# Nanobody mutations against a DUF4336 domain-containing protein

Target, a DUF4336 domain-containing protein from Alphaproteobacteria: MTSFIPYAPLNVPKPFGEDIWIVDGPEIRMDFGPGSFPFPTRMTVVRVDGALWIHSPIAPDEALFDAIDRLGTVAWLVAPNSIHYWYVADWQERYPGARTAAVPGLDTKAKRPFRIDAWLGDAIDGWPEPVDTILVPGTTVTEAVFFHRPSRTVLLTDLIENFEPQRARSALTRSIIRLAGVAHLRGRTPPDMRLTFWPKRSAVRAAVEGILDWDCERVVMAHGLPYDSGGAAELRRALGWAV

Starting nanobody, numbered sequentially along the chain: QVQLQESGGGLVQAGGSLRLSCAASGNISRLVLMGWYRQAPGKERELVASIVYDGTTKYADSVKGRFTISRDNAKNTVYLQMNSLKPEDTAVYYCAALRLGGGPFLLLGGGLKWYWGQGTQVTVSS

Every structure and binding outcome here is computed, and nothing has been measured.

## 1. Leu106 to Ile

If Leu106 in the binder's CDR3 becomes Ile, the binder is predicted to bind worse. Leucine only grazes target Asp192, and the mutant has no reliable pose, so contacts leave the loss unexplained. Leu106 stays.

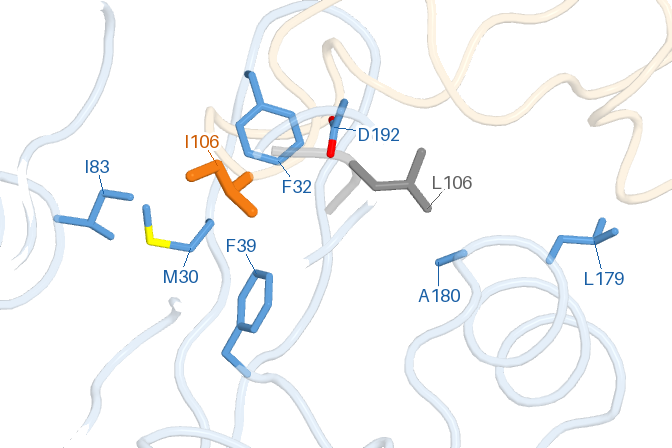
Leu106 to Ile, overlaid on the earlier pose near target Phe39 and Asp192, with the old side chain gray, the new orange and target residues blue. Here and below, any dashes link polar atoms that lie close in one sampled model; some don't hold up in repeat predictions, and the text doesn't count them.

## 2. Tyr53 to Ser, Leu100 to Tyr

Owing to Tyr53 to Ser and Leu100 to Tyr, the modelled complex weakens. Tyr53 in CDR2 lies against target Ser175 and Leu179, and Leu100 in CDR3 against Leu179 and Ala180. Serine may leave this helix uncovered, but the pose is uncertain and neither mutation is isolated. Both are dropped.

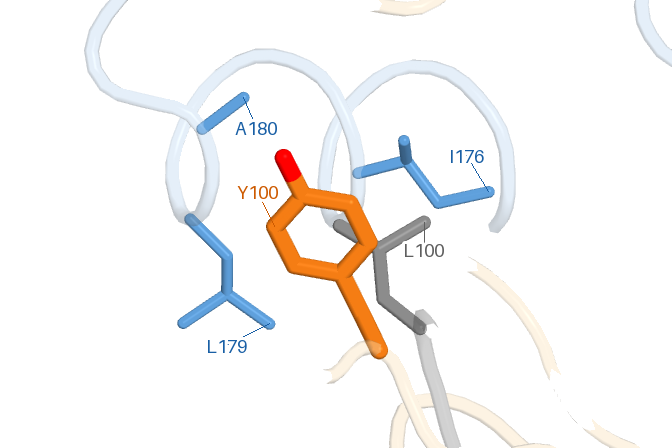
Leu100 to Tyr beside target Ile176, Leu179 and Ala180.

## 3. Arg30 to Trp

Under Arg30 to Trp, predicted affinity moves downward. This CDR1 arginine brushes target Leu179 and Pro191. Tryptophan offers more nonpolar surface, yet yields no dependable pose, for unclear reasons. Arg30 remains.

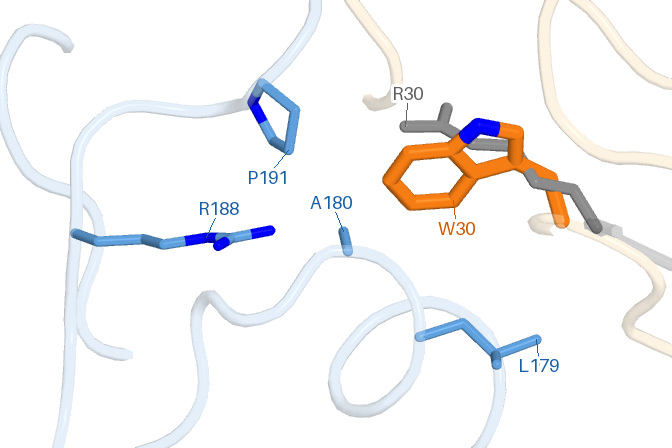
Arg30 to Trp near target Leu179 and Pro191.

## 4. Leu100 to Lys

If Leu100 to Lys is introduced, the computed verdict is impaired binding. The mutant cannot be placed reliably, but a charge probably suits target Leu179 and Ala180 less than leucine's hydrocarbon does. The working design is unchanged.

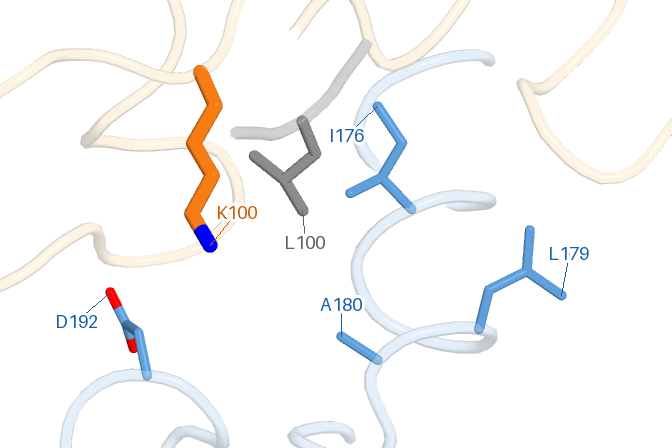
Leu100 to Lys beside target Leu179 and Ala180.

## 5. Leu112 to Trp

For Leu112 to Trp, the predicted binding outcome is a loss against the working design. This CDR3 leucine rests on target Ile176. An indole ring may be too bulky here, though no trustworthy pose confirms it. Leucine is retained.

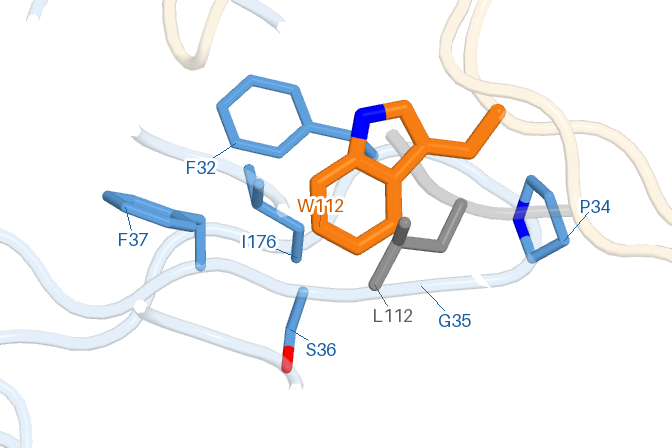
Leu112 to Trp near target Pro34, Gly35 and Ile176.

## 6. Asp54 to Glu, Leu108 to Arg

With Asp54 to Glu and Leu108 to Arg in place, predicted binding rises. In CDR2, Asp54 hardly reaches target Ala171 and Ser175. The longer glutamate packs against Ala171, forms a salt bridge with Arg174 and makes a backbone hydrogen bond to Ser175.

In CDR3, Arg108 keeps leucine's contact with target Phe39 and adds Ile83, salt bridges to Asp158 and Glu161, and a hydrogen bond to His223. Binder Tyr53 also gains target Arg178. Charge pairing plausibly helps at either site, and both mutations enter the working design.

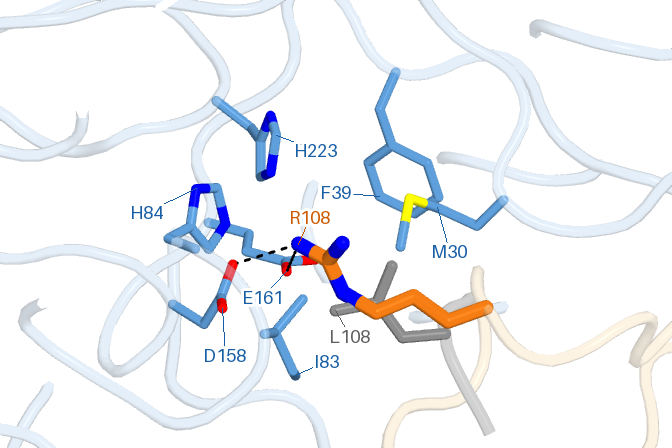
Leu108 to Arg among target Phe39, Asp158, Glu161 and His223.

## 7. Arg30 to Pro

If Arg30 becomes Pro, the binder is expected to bind worse. Arginine now leans on target Leu179, while the mutant lacks a credible pose. Since tryptophan also loses, arginine's flexibility or charge may matter. It stays.

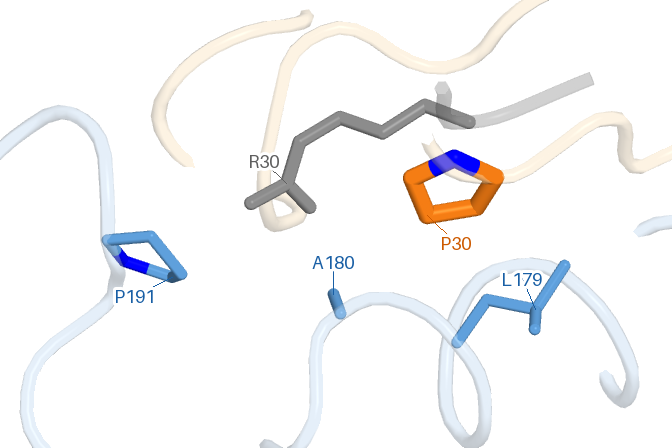
Arg30 to Pro near target Leu179 and Pro191.

## 8. Leu107 to Asp, Leu112 to Ile

Owing to Leu107 to Asp and Leu112 to Ile, the predicted complex weakens sharply. Leu107 in CDR3 touches target Phe37, and Leu112 touches Gly35 and Ile176. A carboxylate beside an aromatic ring could be costly, as could altered branching at 112, but the unresolved pose cannot separate them. Neither is kept.

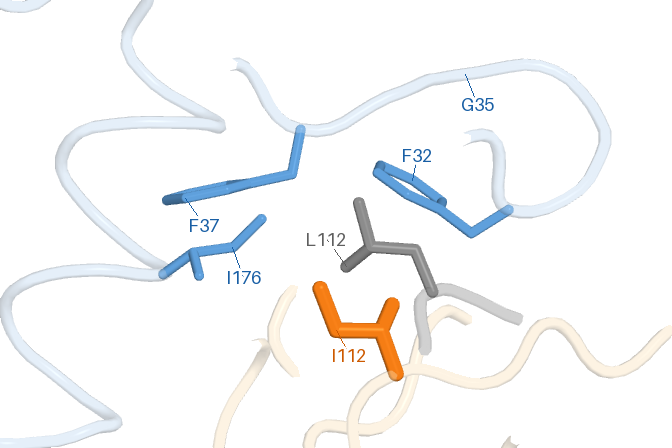
Leu112 to Ile near target Gly35, Phe37 and Ile176.

## 9. Val52 to Tyr

Under Val52 to Tyr, computed affinity moves upward. Valine in CDR2 contacts target Ala171, Leu172 and Ser175, whereas tyrosine holds only the first two. The pose shifts: binder Pro104 gains target Phe37, binder Leu33 and Leu98 leave Leu172, and Arg108 leaves Phe39. The broad ring may seat the helix better, though the contacts alone do not explain the gain. Tyr52 is carried forward.

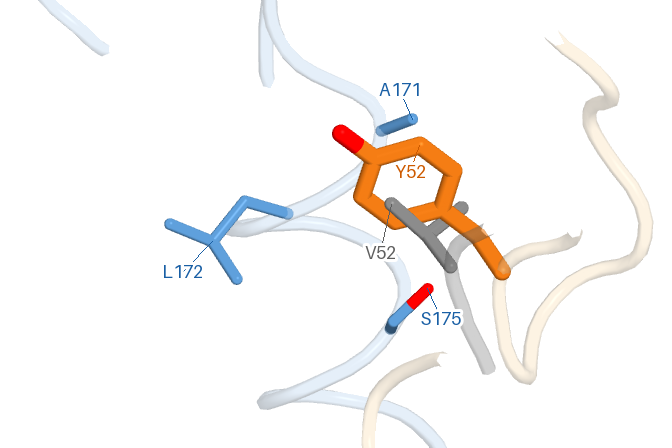
Val52 to Tyr beside target Ala171, Leu172 and Ser175.

## 10. Val32 to Phe, Leu100 to Ile

If Val32 to Phe and Leu100 to Ile are introduced, the predicted verdict is severe impairment. Val32 in CDR1 and Leu100 both press on target Ile176 and Leu179. Both replacements are hydrophobic, so shape is the likelier problem, although no firm pose emerges and either could be responsible. The pair is discarded.

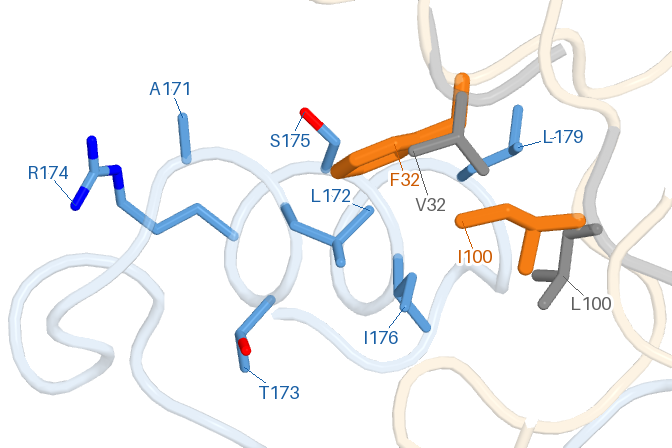
Val32 to Phe and Leu100 to Ile, overlaid on the earlier pose near target Ile176 and Leu179.

## 11. Gly103 to His, Pro104 to Phe

For Gly103 to His with Pro104 to Phe, both in CDR3, the modelled binding outcome is a gain over the working design. Gly103's backbone hydrogen bond to target Asp192 disappears, and histidine only skims Phe32 and Asp192. Phe104 keeps proline's contacts with target Phe37 and Ala180, adds Phe32, Phe163, Ile176 and Val182, and bonds to Asp192 through the backbone.

Filling this hydrophobic pocket probably outweighs a new like-charge approach between binder Arg108 and target Lys111, though Phe104 is never tested alone. Both mutations are adopted.

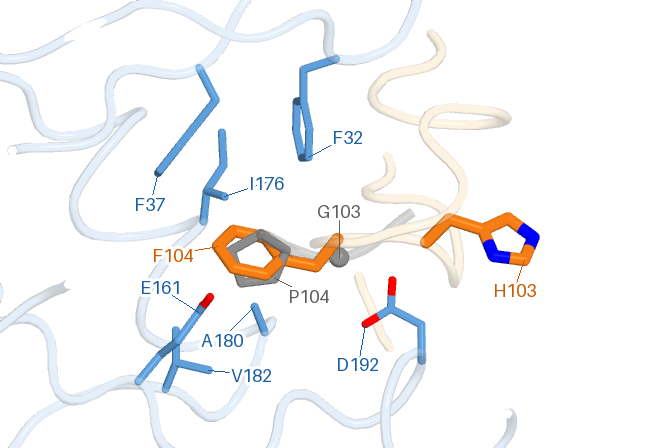
Gly103 to His and Pro104 to Phe near target Phe37, Ile176, Val182 and Asp192.

## 12. Leu100 to Trp

With Leu100 to Trp in place, computed binding rises. Tryptophan retains target Ile176, Leu179 and Ala180 but loses Phe32, as does binder Phe104. Binder Val32 trades target Ile176 for Leu172, Thr56 gains a hydrogen bond to target Arg174, and Arg108 moves clear of target Lys111.

The wide, uncharged ring may cover the helix better. Aromaticity is no guarantee, since tyrosine here loses when paired with Ser53 in an earlier background. Trp100 joins the working design.

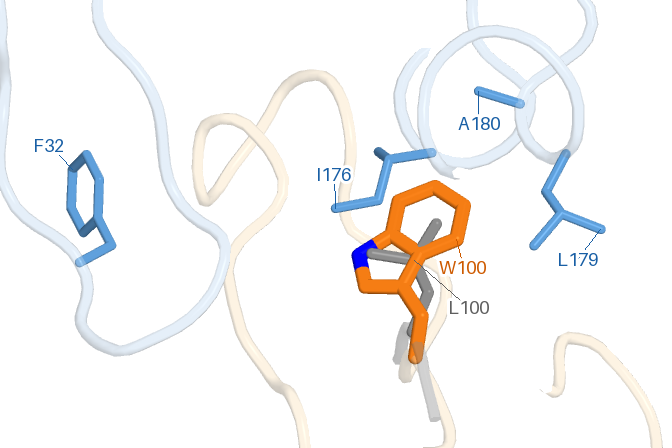
Leu100 to Trp beside target Ile176, Leu179 and Ala180.

## 13. Gly102 to Lys, Leu106 to His

If Gly102 becomes Lys and Leu106 becomes His, the binder is predicted to bind far worse. Glycine lightly touches target Asp192, while lysine finds no lasting partner. His106 reaches target Phe39 and Ile83 but gives up leucine's backbone hydrogen bond to Asp192. Binder Phe104 loses target Phe37, Phe39 and Glu161, suggesting that CDR3 is unseated. Both mutations are dropped.

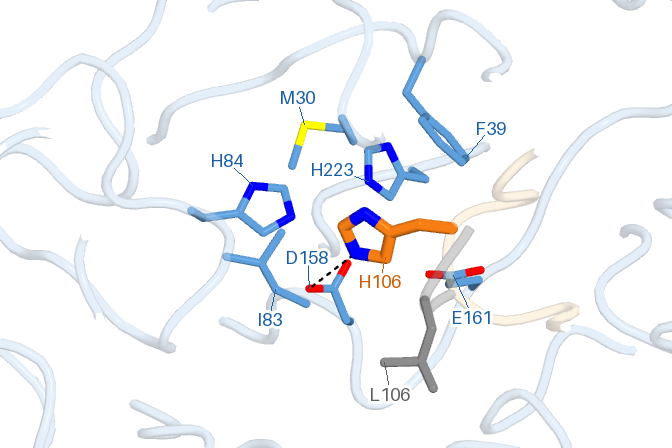
Leu106 to His near target Phe39 and Ile83, with the earlier binder overlaid on the new pose.

## 14. Tyr52 to Leu, Tyr53 to Phe

Owing to Tyr52 to Leu and Tyr53 to Phe, the modelled complex weakens greatly. Position 52 still meets target Ala171 and Leu172, and 53 still meets Arg178 and Leu179, but binder Thr56 loses its hydrogen bond to target Arg174. Losing both hydroxyls and one ring may unsettle CDR2, though the contacts explain little of so large a drop. Both tyrosines stay.

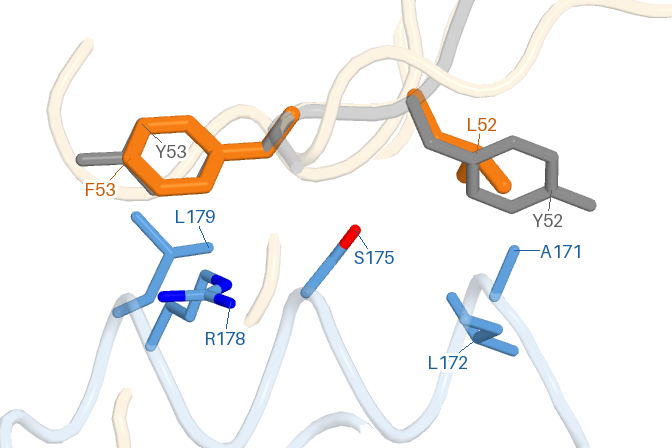
Tyr52 to Leu and Tyr53 to Phe along target Ala171, Leu172, Arg178 and Leu179.

## What the predictions favor

The best design is mutant 12, which has a confidently modelled interface and is predicted to bind far better than the start: QVQLQESGGGLVQAGGSLRLSCAASGNISRLVLMGWYRQAPGKERELVASIYYEGTTKYADSVKGRFTISRDNAKNTVYLQMNSLKPEDTAVYYCAALRWGGHFFLLRGGGLKWYWGQGTQVTVSS

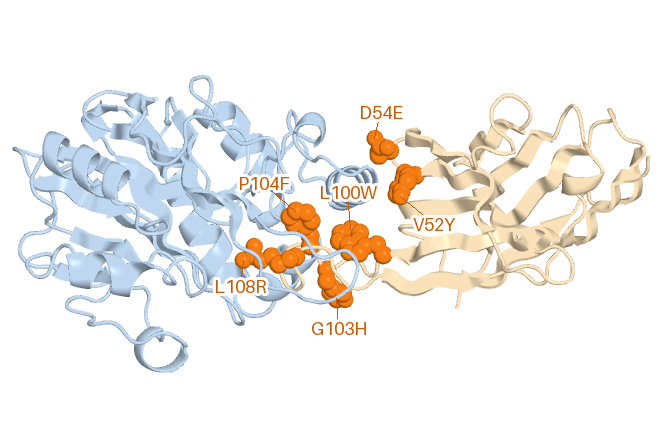
The final complex, with the target pale blue, the binder pale orange and side chains that differ from the start as orange spheres.

Along the target helix from Ala171 to Ala180, the predictions favor broad rings at binder positions 52, 53 and 100 (Tyr, Tyr and Trp), with a small Val32. Glu54 and Thr56 supply polar partners for target Arg174.

In CDR3, they favor Phe104 in the pocket lined by target Phe37, Phe163 and Val182, Phe105 against Ile83 and Met193, and backbone hydrogen bonds from 104 through 106 to Asp192. Arg108 ends up against target Phe32 and Phe39 without its earlier salt bridges, so the need for its charge is uncertain. Leu107 and Leu112 cover the target loop from Phe32 to Gly35.

The predictions disfavor lysine at 100, tryptophan at 112, isoleucine at 106, and tryptophan or proline at 30. Paired mutants also caution against bulk at 32, charge at 102 or 107, and replacing both CDR2 tyrosines.